# Nanobody variants against a general stress protein 17M-like domain

The target was the general stress protein 17M-like domain-containing protein from Chloroflexota.

Target sequence: MAINAQQTVVGVFNDRALADAAVEELQNAGFSSDQIYYSGPGENPHTDFWQGIKRFFTHDRATAHDELTKDLKDFGLSDDEIRRYDEQYHLGRTIVAVKAPARREGALAILLANGAHN

Starting nanobody, numbered sequentially rather than by an antibody scheme: QVQLVESGGGMVQPGGSLRLSCAASGFTVSSYNMSWVRRAPGKGPEWVSTIHPDGGRKYYADSVKGRFTISRDNAKNTLYLQMNSLKPEDTALYYCARLNRGSDPEDWRTHWGQGTQVTVSS

In silico complex, binder last:
Amino acid sequence: MAINAQQTVVGVFNDRALADAAVEELQNAGFSSDQIYYSGPGENPHTDFWQGIKRFFTHDRATAHDELTKDLKDFGLSDDEIRRYDEQYHLGRTIVAVKAPARREGALAILLANGAHN
Amino acid sequence: QVQLVESGGGMVQPGGSLRLSCAASGFTVSSYNMSWVRRAPGKGPEWVSTIHPDGGRKYYADSVKGRFTISRDNAKNTLYLQMNSLKPEDTALYYCARLNRGSDPEDWRTHWGQGTQVTVSS
């Protein structure tokens, strides 16, 4: 049994170009695409790496959105945190979440240095 | 060996200006995303500005837009932050940071300088 409230690191970006650079830095640092969740305006790049990245907020509030929200809760985000990030997404911001149980500080440093706030 | 050395901090009155410098060695500044990050007393780190290598695109935190300008001098291998119209809330230790972007496994790390103190008070 592992209790780790800090398994997921989240960054909020005002500009998608900054979020995209952060994802590229995460890839270069050895994070896999299944560790990354990305929700922002427009379509994701059509590369193999980006195809593995899940979107967790959408305009469609159907069952698929609820399932991705459950994934984030399973990795330690509270209902209040998820609601706050959903609000930021609907204000037009880009949200990147990284599942980083062993590399939390490295993921946070990459997001922060690329312009994330939370 | 990568090294970043910040300078140019100091005390200034509200409304004043300062120019921070970040002298880099061990790598070429123009080949990396370069950032300024600050840490105010009792607070966590806060991103300030980033300059990208291609085209030199520049990004700013909302709190500094219109007042701060990031730039670089490739001949001197130095990053700058011009800070105008300074406010007491700009008081912080300012760091420059190199962001990894290359395919070299040894370049994945984020590197930070020692920081330079900016104090804005009457």

All structures and outcomes here were computed rather than measured, so read each effect on binding as a prediction.

## 1. Y59→Q

Tried Y59→Q in CDR2; predicted binding dropped sharply. The binder's Y59 had rested against target D15 and L18, and with glutamine the complex could not be placed reliably. A flexible amide was probably a poor substitute for a flat ring beside the hydrophobic leucine. The starting design remained the running best.

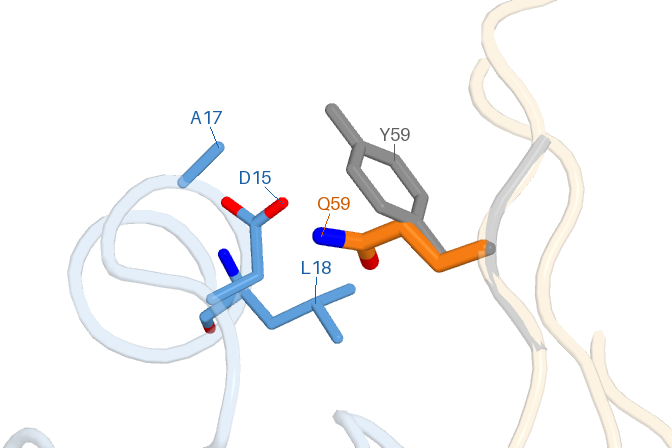
Y59→Q overlaid on the earlier pose, with the old side chain gray, the new one orange, and target D15, A17 and L18 blue. Each close-up shows one of several predicted models, with close polar atoms joined by dashes; some don't hold up in repeat predictions, and the text doesn't count them.

## 2. W108→Y

When W108→Y was introduced in CDR3, the modeled complex was much weaker. Tryptophan had covered target A29, a helix residue, while the tyrosine variant had no dependable binding orientation. Alanine is small, so reaching and covering it may take the broad indole ring.

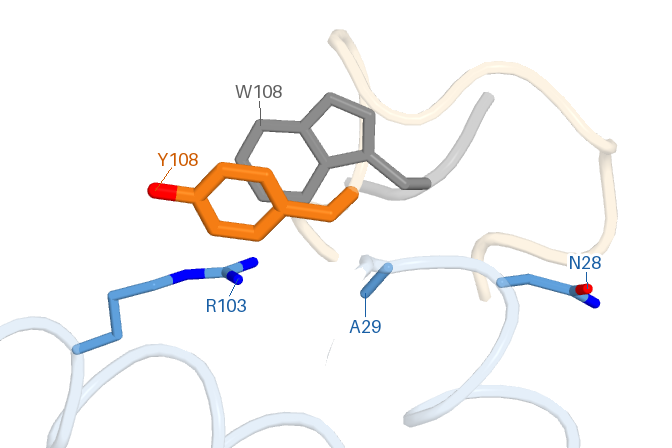
W108→Y beside target N28, A29 and R103.

## 3. N100→G and W108→Y

Flag on N100→G with W108→Y: a large predicted affinity loss. In CDR3, N100 had hydrogen-bonded through its backbone to target E25, and W108 had contacted target A29. Where the double mutant sat was uncertain. Glycine can still make backbone bonds but may loosen a loop; its effect was obscured because W108→Y was already so costly alone.

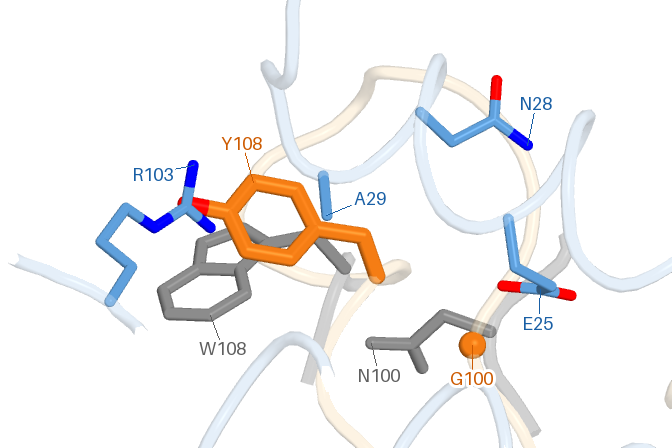
N100→G and W108→Y overlaid on the earlier pose, with target E25, N28, A29 and R103.

## 4. W108→M

W108→M likely disfavored complex formation, per the model, though less severely than tyrosine had. No trustworthy structure showed whether methionine still reached target A29. Its flexible, nonpolar chain may mimic part of tryptophan's surface, suggesting that aromaticity alone was not what this position needed.

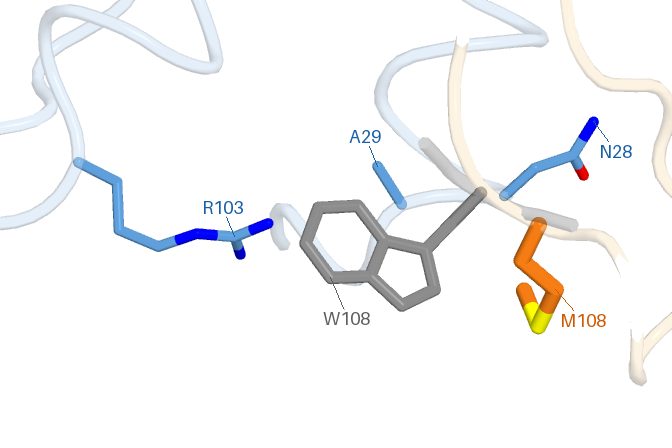
W108→M near target N28, A29 and R103.

## 5. Y59→F and R101→K

Under Y59→F and R101→K, predicted affinity moved upward. F59 kept the contacts with target D15 and L18 and added A17, while binder R57 gained a salt bridge to D15. In CDR3, R101 had only grazed target E25 and N28, and K101 grazed just N28.

The contacts pointed toward position 59, but this variant alone could not separate the mutations. Both were carried forward in the new running best.

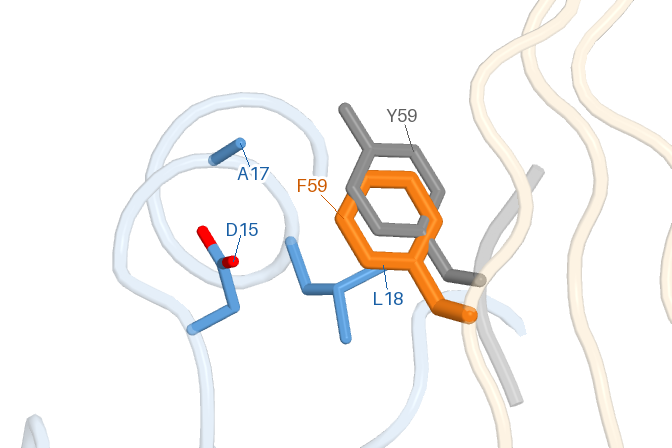
Y59→F with target D15, A17 and L18.

## 6. F59→Y

Predicted binding after F59→Y was far worse than that of the running best. Tyrosine still met target D15 and L18, but the A17 contact and binder R57's salt bridge to D15 disappeared. Because K101 stayed, this reversion isolated the benefit of phenylalanine. Tyrosine's extra hydroxyl may be costly to bury here, or may interfere with the neighboring charge pair.

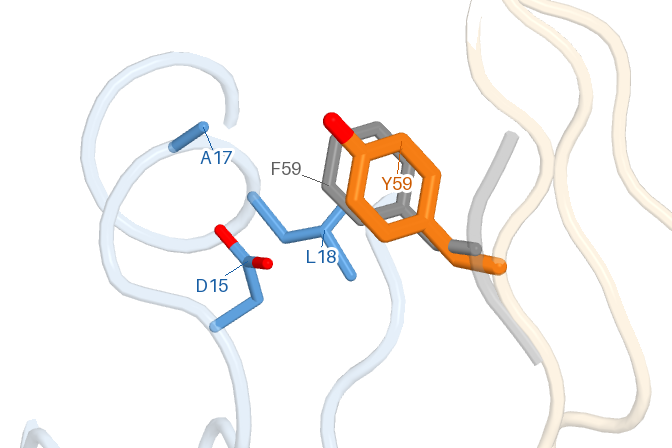
F59→Y beside target D15, A17 and L18.

## 7. F59→G

Tried F59→G; binding fell steeply, per the model. The side chain that had spanned target D15, A17 and L18 was gone, and no convincing docked arrangement emerged. Glycine presumably left that patch uncovered and may also have made the binder's backbone more mobile.

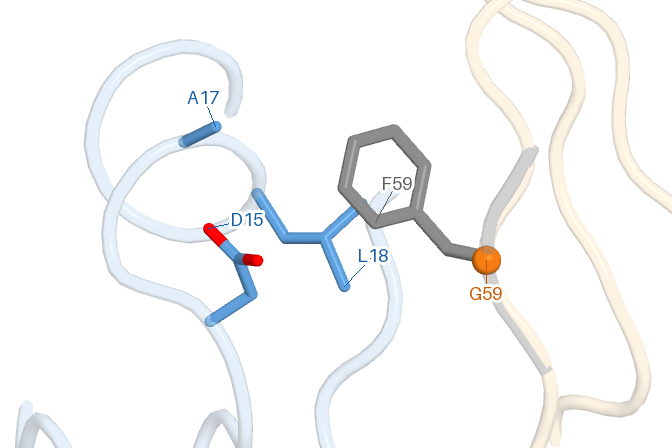
F59→G overlaid on the earlier pose, with target D15, A17 and L18.

## 8. L99→K and W108→Q

When L99→K and W108→Q were introduced in CDR3, the predicted complex was far weaker. L99 had lain against target A113 and N114, and W108 against A29 and G106. The variant's placement was too uncertain to read contacts from. Making two hydrophobic side chains polar plausibly removed much of the loop's packing, though their shares of the loss were unknown.

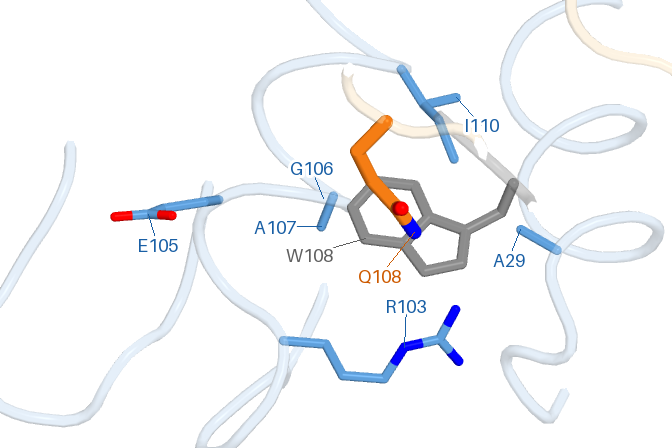
W108→Q overlaid on the earlier pose, with target A29, R103, E105, G106, A107 and I110.

## 9. L99→K

Flag on L99→K alone: a large computed affinity loss. Lysine left target A113 and N114, instead forming a salt bridge with E24 and leaning on E25. Binder W108 also shifted from target A29 to A109. A new salt bridge need not be a net gain, since charged groups pay to shed water, and here it apparently could not offset the lost packing.

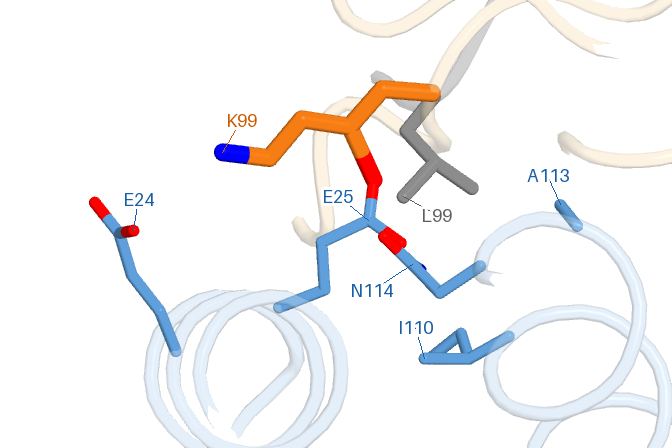
L99→K among target E24, E25, I110, A113 and N114.

## 10. H52→W

H52→W in CDR2 was predicted to favor complex formation. Histidine had only skimmed target A17, L18 and A21, whereas tryptophan settled against A17 and L18. These helix residues offer a nonpolar surface, which the larger ring probably covered more fully. W52 joined F59 and K101 in the running best.

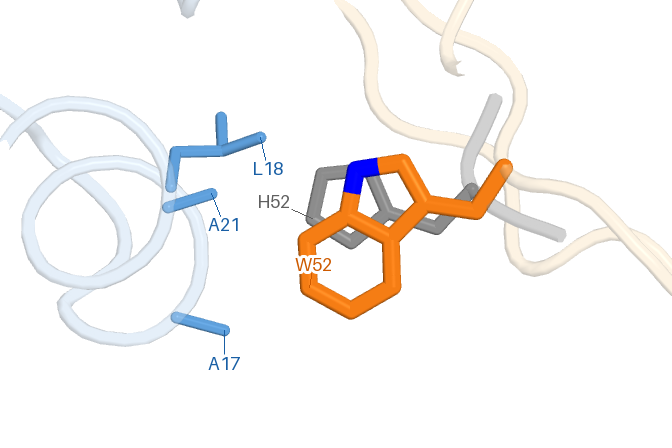
H52→W with target A17, L18 and A21.

## 11. N33→R

Under N33→R in CDR1, modeled affinity rose. Asparagine had made only glancing contact with target A21 and N114. Arginine lay against A21, hydrogen-bonded to its backbone and formed a salt bridge with target E25. Its length and positive, hydrogen-donating tip seemed well matched to this acidic stretch of helix. This variant became the running best.

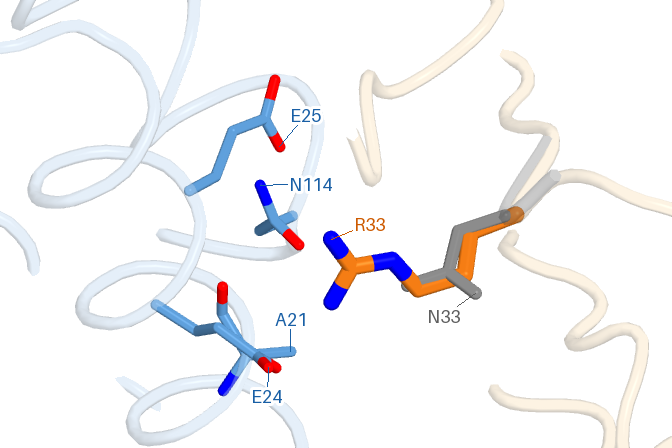
N33→R near target A21, E24, E25 and N114.

## 12. L99→V

Expected binding after L99→V was worse than that of the running best. Valine retained contact with target A113 and N114, but binder R33 lost its hydrogen bond to the backbone of target A21. The shorter, beta-branched side chain may have altered how the binder sat, with the cost appearing at another residue.

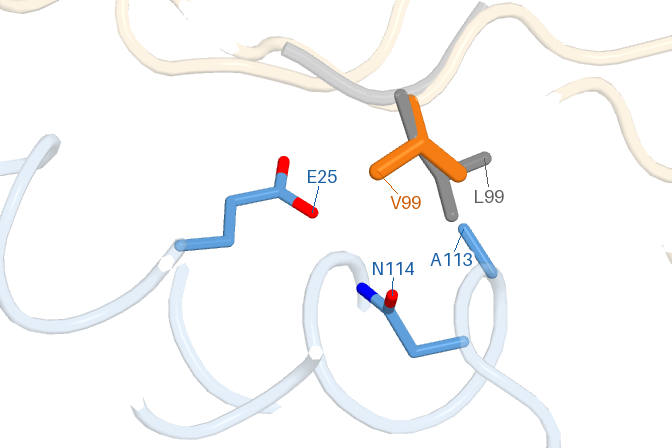
L99→V beside target E25, A113 and N114.

## 13. N100→A and T110→K

Tried N100→A with T110→K, both in CDR3; predicted binding dropped. A100 kept the backbone hydrogen bond to target E25 and added packing against it, and binder W108 picked up target A109. Binder T110 had brushed target E25, A109, I110 and A113, while K110 made no lasting contact. These contacts did not clearly explain the loss, and neither mutation was tested alone.

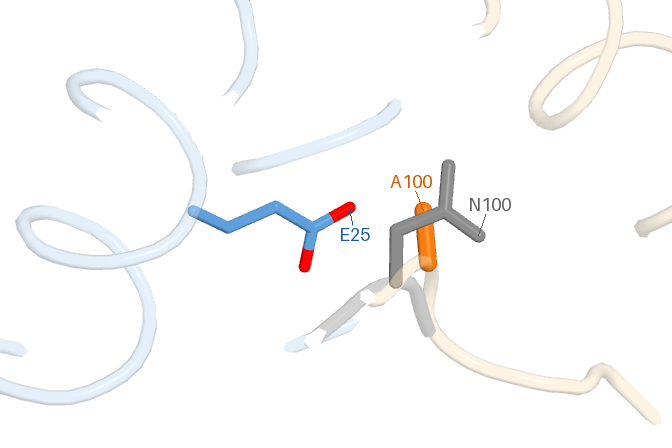
N100→A with target E25.

## 14. F59→L

When F59→L was introduced, the computed complex was much weaker. The ring had been resting on target D15 and L18, and the leucine variant lacked a well-defined pose. Taken with the glutamine, glycine and tyrosine results, this suggested that the site preferred a flat, wholly nonpolar ring, and that hydrophobicity alone was insufficient.

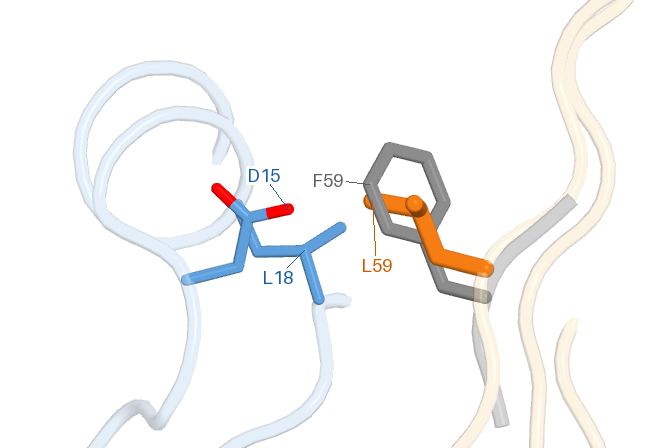
F59→L beside target D15 and L18.

## 15. R57→F

Flag on R57→F in CDR2: a predicted affinity loss. The salt bridge to target D15 vanished, and phenylalanine found no consistent partner. Binder R33 also switched its salt bridge from target E25 to E24. Although rings suited nearby positions 52 and 59, this one faced an acidic loop residue and probably benefited from a positive charge.

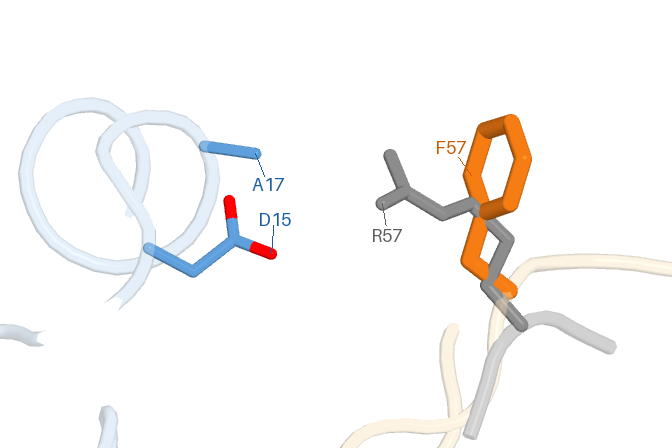
R57→F near target D15 and A17.

## 16. F59→L and W108→Q

F59→L with W108→Q strongly disfavored complex formation in the model. F59 had contacted target D15 and L18, and W108 had contacted A29 and R103; without those rings, no reliable arrangement was found. F59→L had been very damaging alone, so this pair said little about glutamine at 108.

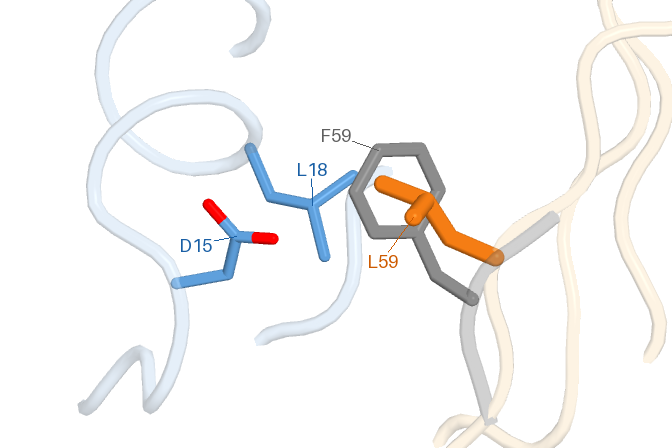
F59→L with target D15 and L18.

## 17. R33→M

Under R33→M, predicted affinity moved far downward. Arginine had supplied packing and a backbone hydrogen bond at target A21, plus the salt bridge to E25, and the methionine variant could not be positioned with confidence. Methionine is long but can make neither polar interaction, so arginine's advantage probably depended on its charged tip.

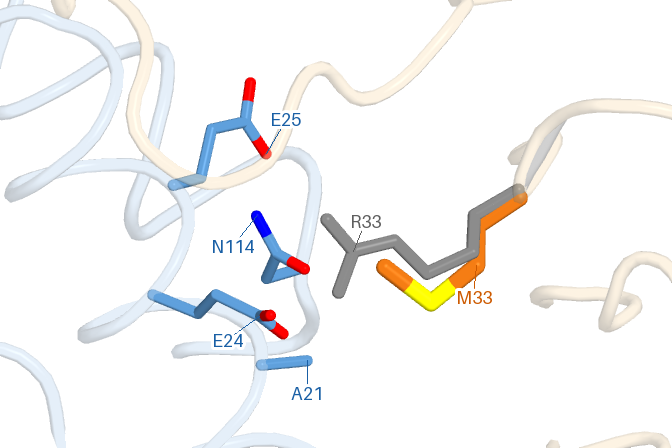
R33→M overlaid on the earlier pose, with target A21, E24, E25 and N114.

## 18. W52→R and W108→F

Modeled binding after W52→R and W108→F was far worse than that of the running best. W52 had by then covered target A17, L18 and A21, and W108 had met A29 and R103. The new interface was unresolved. A charge on the nonpolar patch, a smaller ring at 108, or both could have been responsible.

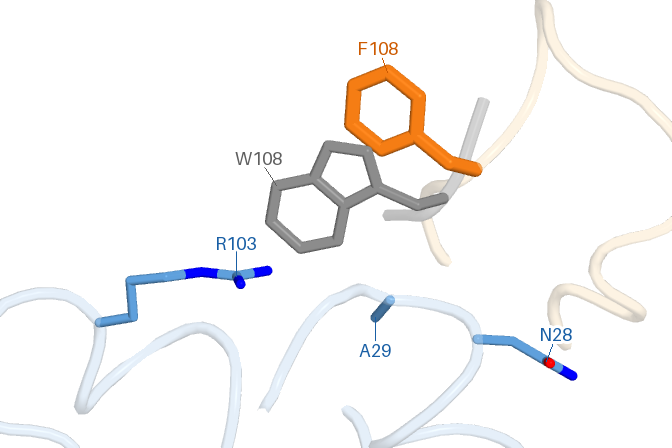
W108→F beside target N28, A29 and R103.

## 19. L99→I and N100→D

Tried L99→I with N100→D; predicted binding dropped sharply. Isoleucine kept target A113 but traded N114 for E25. D100 lost the backbone hydrogen bond to target E25 and scarcely reached that residue. Repulsion between the two carboxylates was a plausible cause, as was beta-branching at 99, but the two could not be separated.

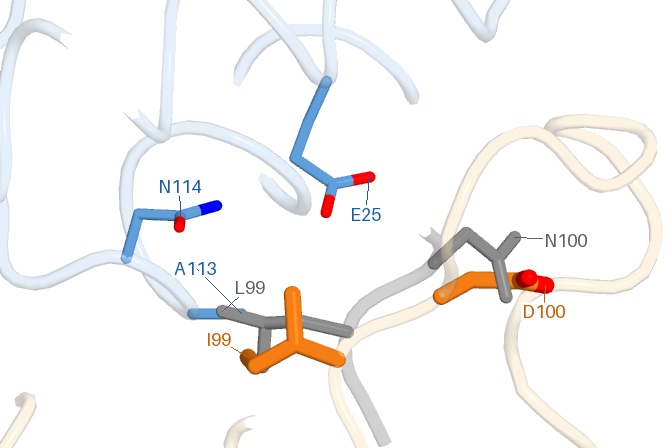
L99→I and N100→D with target E25, A113 and N114.

## The best design and what the predictions favored

The best design was variant 11, carrying N33→R, H52→W, Y59→F and R101→K. Its modeled interface was confident, and its predicted binding was far better than the starting design's.

Final sequence: QVQLVESGGGMVQPGGSLRLSCAASGFTVSSYRMSWVRRAPGKGPEWVSTIWPDGGRKFYADSVKGRFTISRDNAKNTLYLQMNSLKPEDTALYYCARLNKGSDPEDWRTHWGQGTQVTVSS

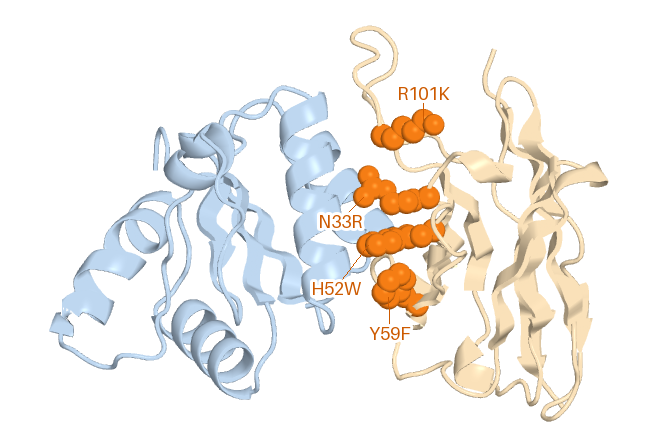
The whole final complex, with the target pale blue, the binder pale orange, and side chains that differ from the start as orange spheres.

The predictions favored aromatic cover around target L18. That meant tryptophan at binder position 52, over A17, L18 and A21, and phenylalanine at 59, against D15 and L18. Beside this patch they favored arginines facing acidic residues, with binder R57 paired to target D15 and binder R33 to target E25 and the A21 backbone.

In CDR3, they preferred leucine at 99 against target A113 and N114, and tryptophan at 108 against target A29 and R103. Binder N100 supplied a backbone hydrogen bond to target E25, but was never mutated alone, so its side-chain preference stayed open. K101 had no demonstrated benefit of its own.

The remaining contacts came from binder positions that were never varied. V37 and P45 met target L112, W47 lay on target L18 and G115, S35 hydrogen-bonded to the target's A113 backbone, and D62 hydrogen-bonded to target N14.

The predictions argued against adding a hydroxyl or removing the ring at 59, shrinking 108, placing lysine or valine at 99, and replacing either arginine with a nonpolar residue. Overall, they favored closely fitted hydrophobic side chains, with positive charges where these could reach the target's acidic residues without displacing that packing.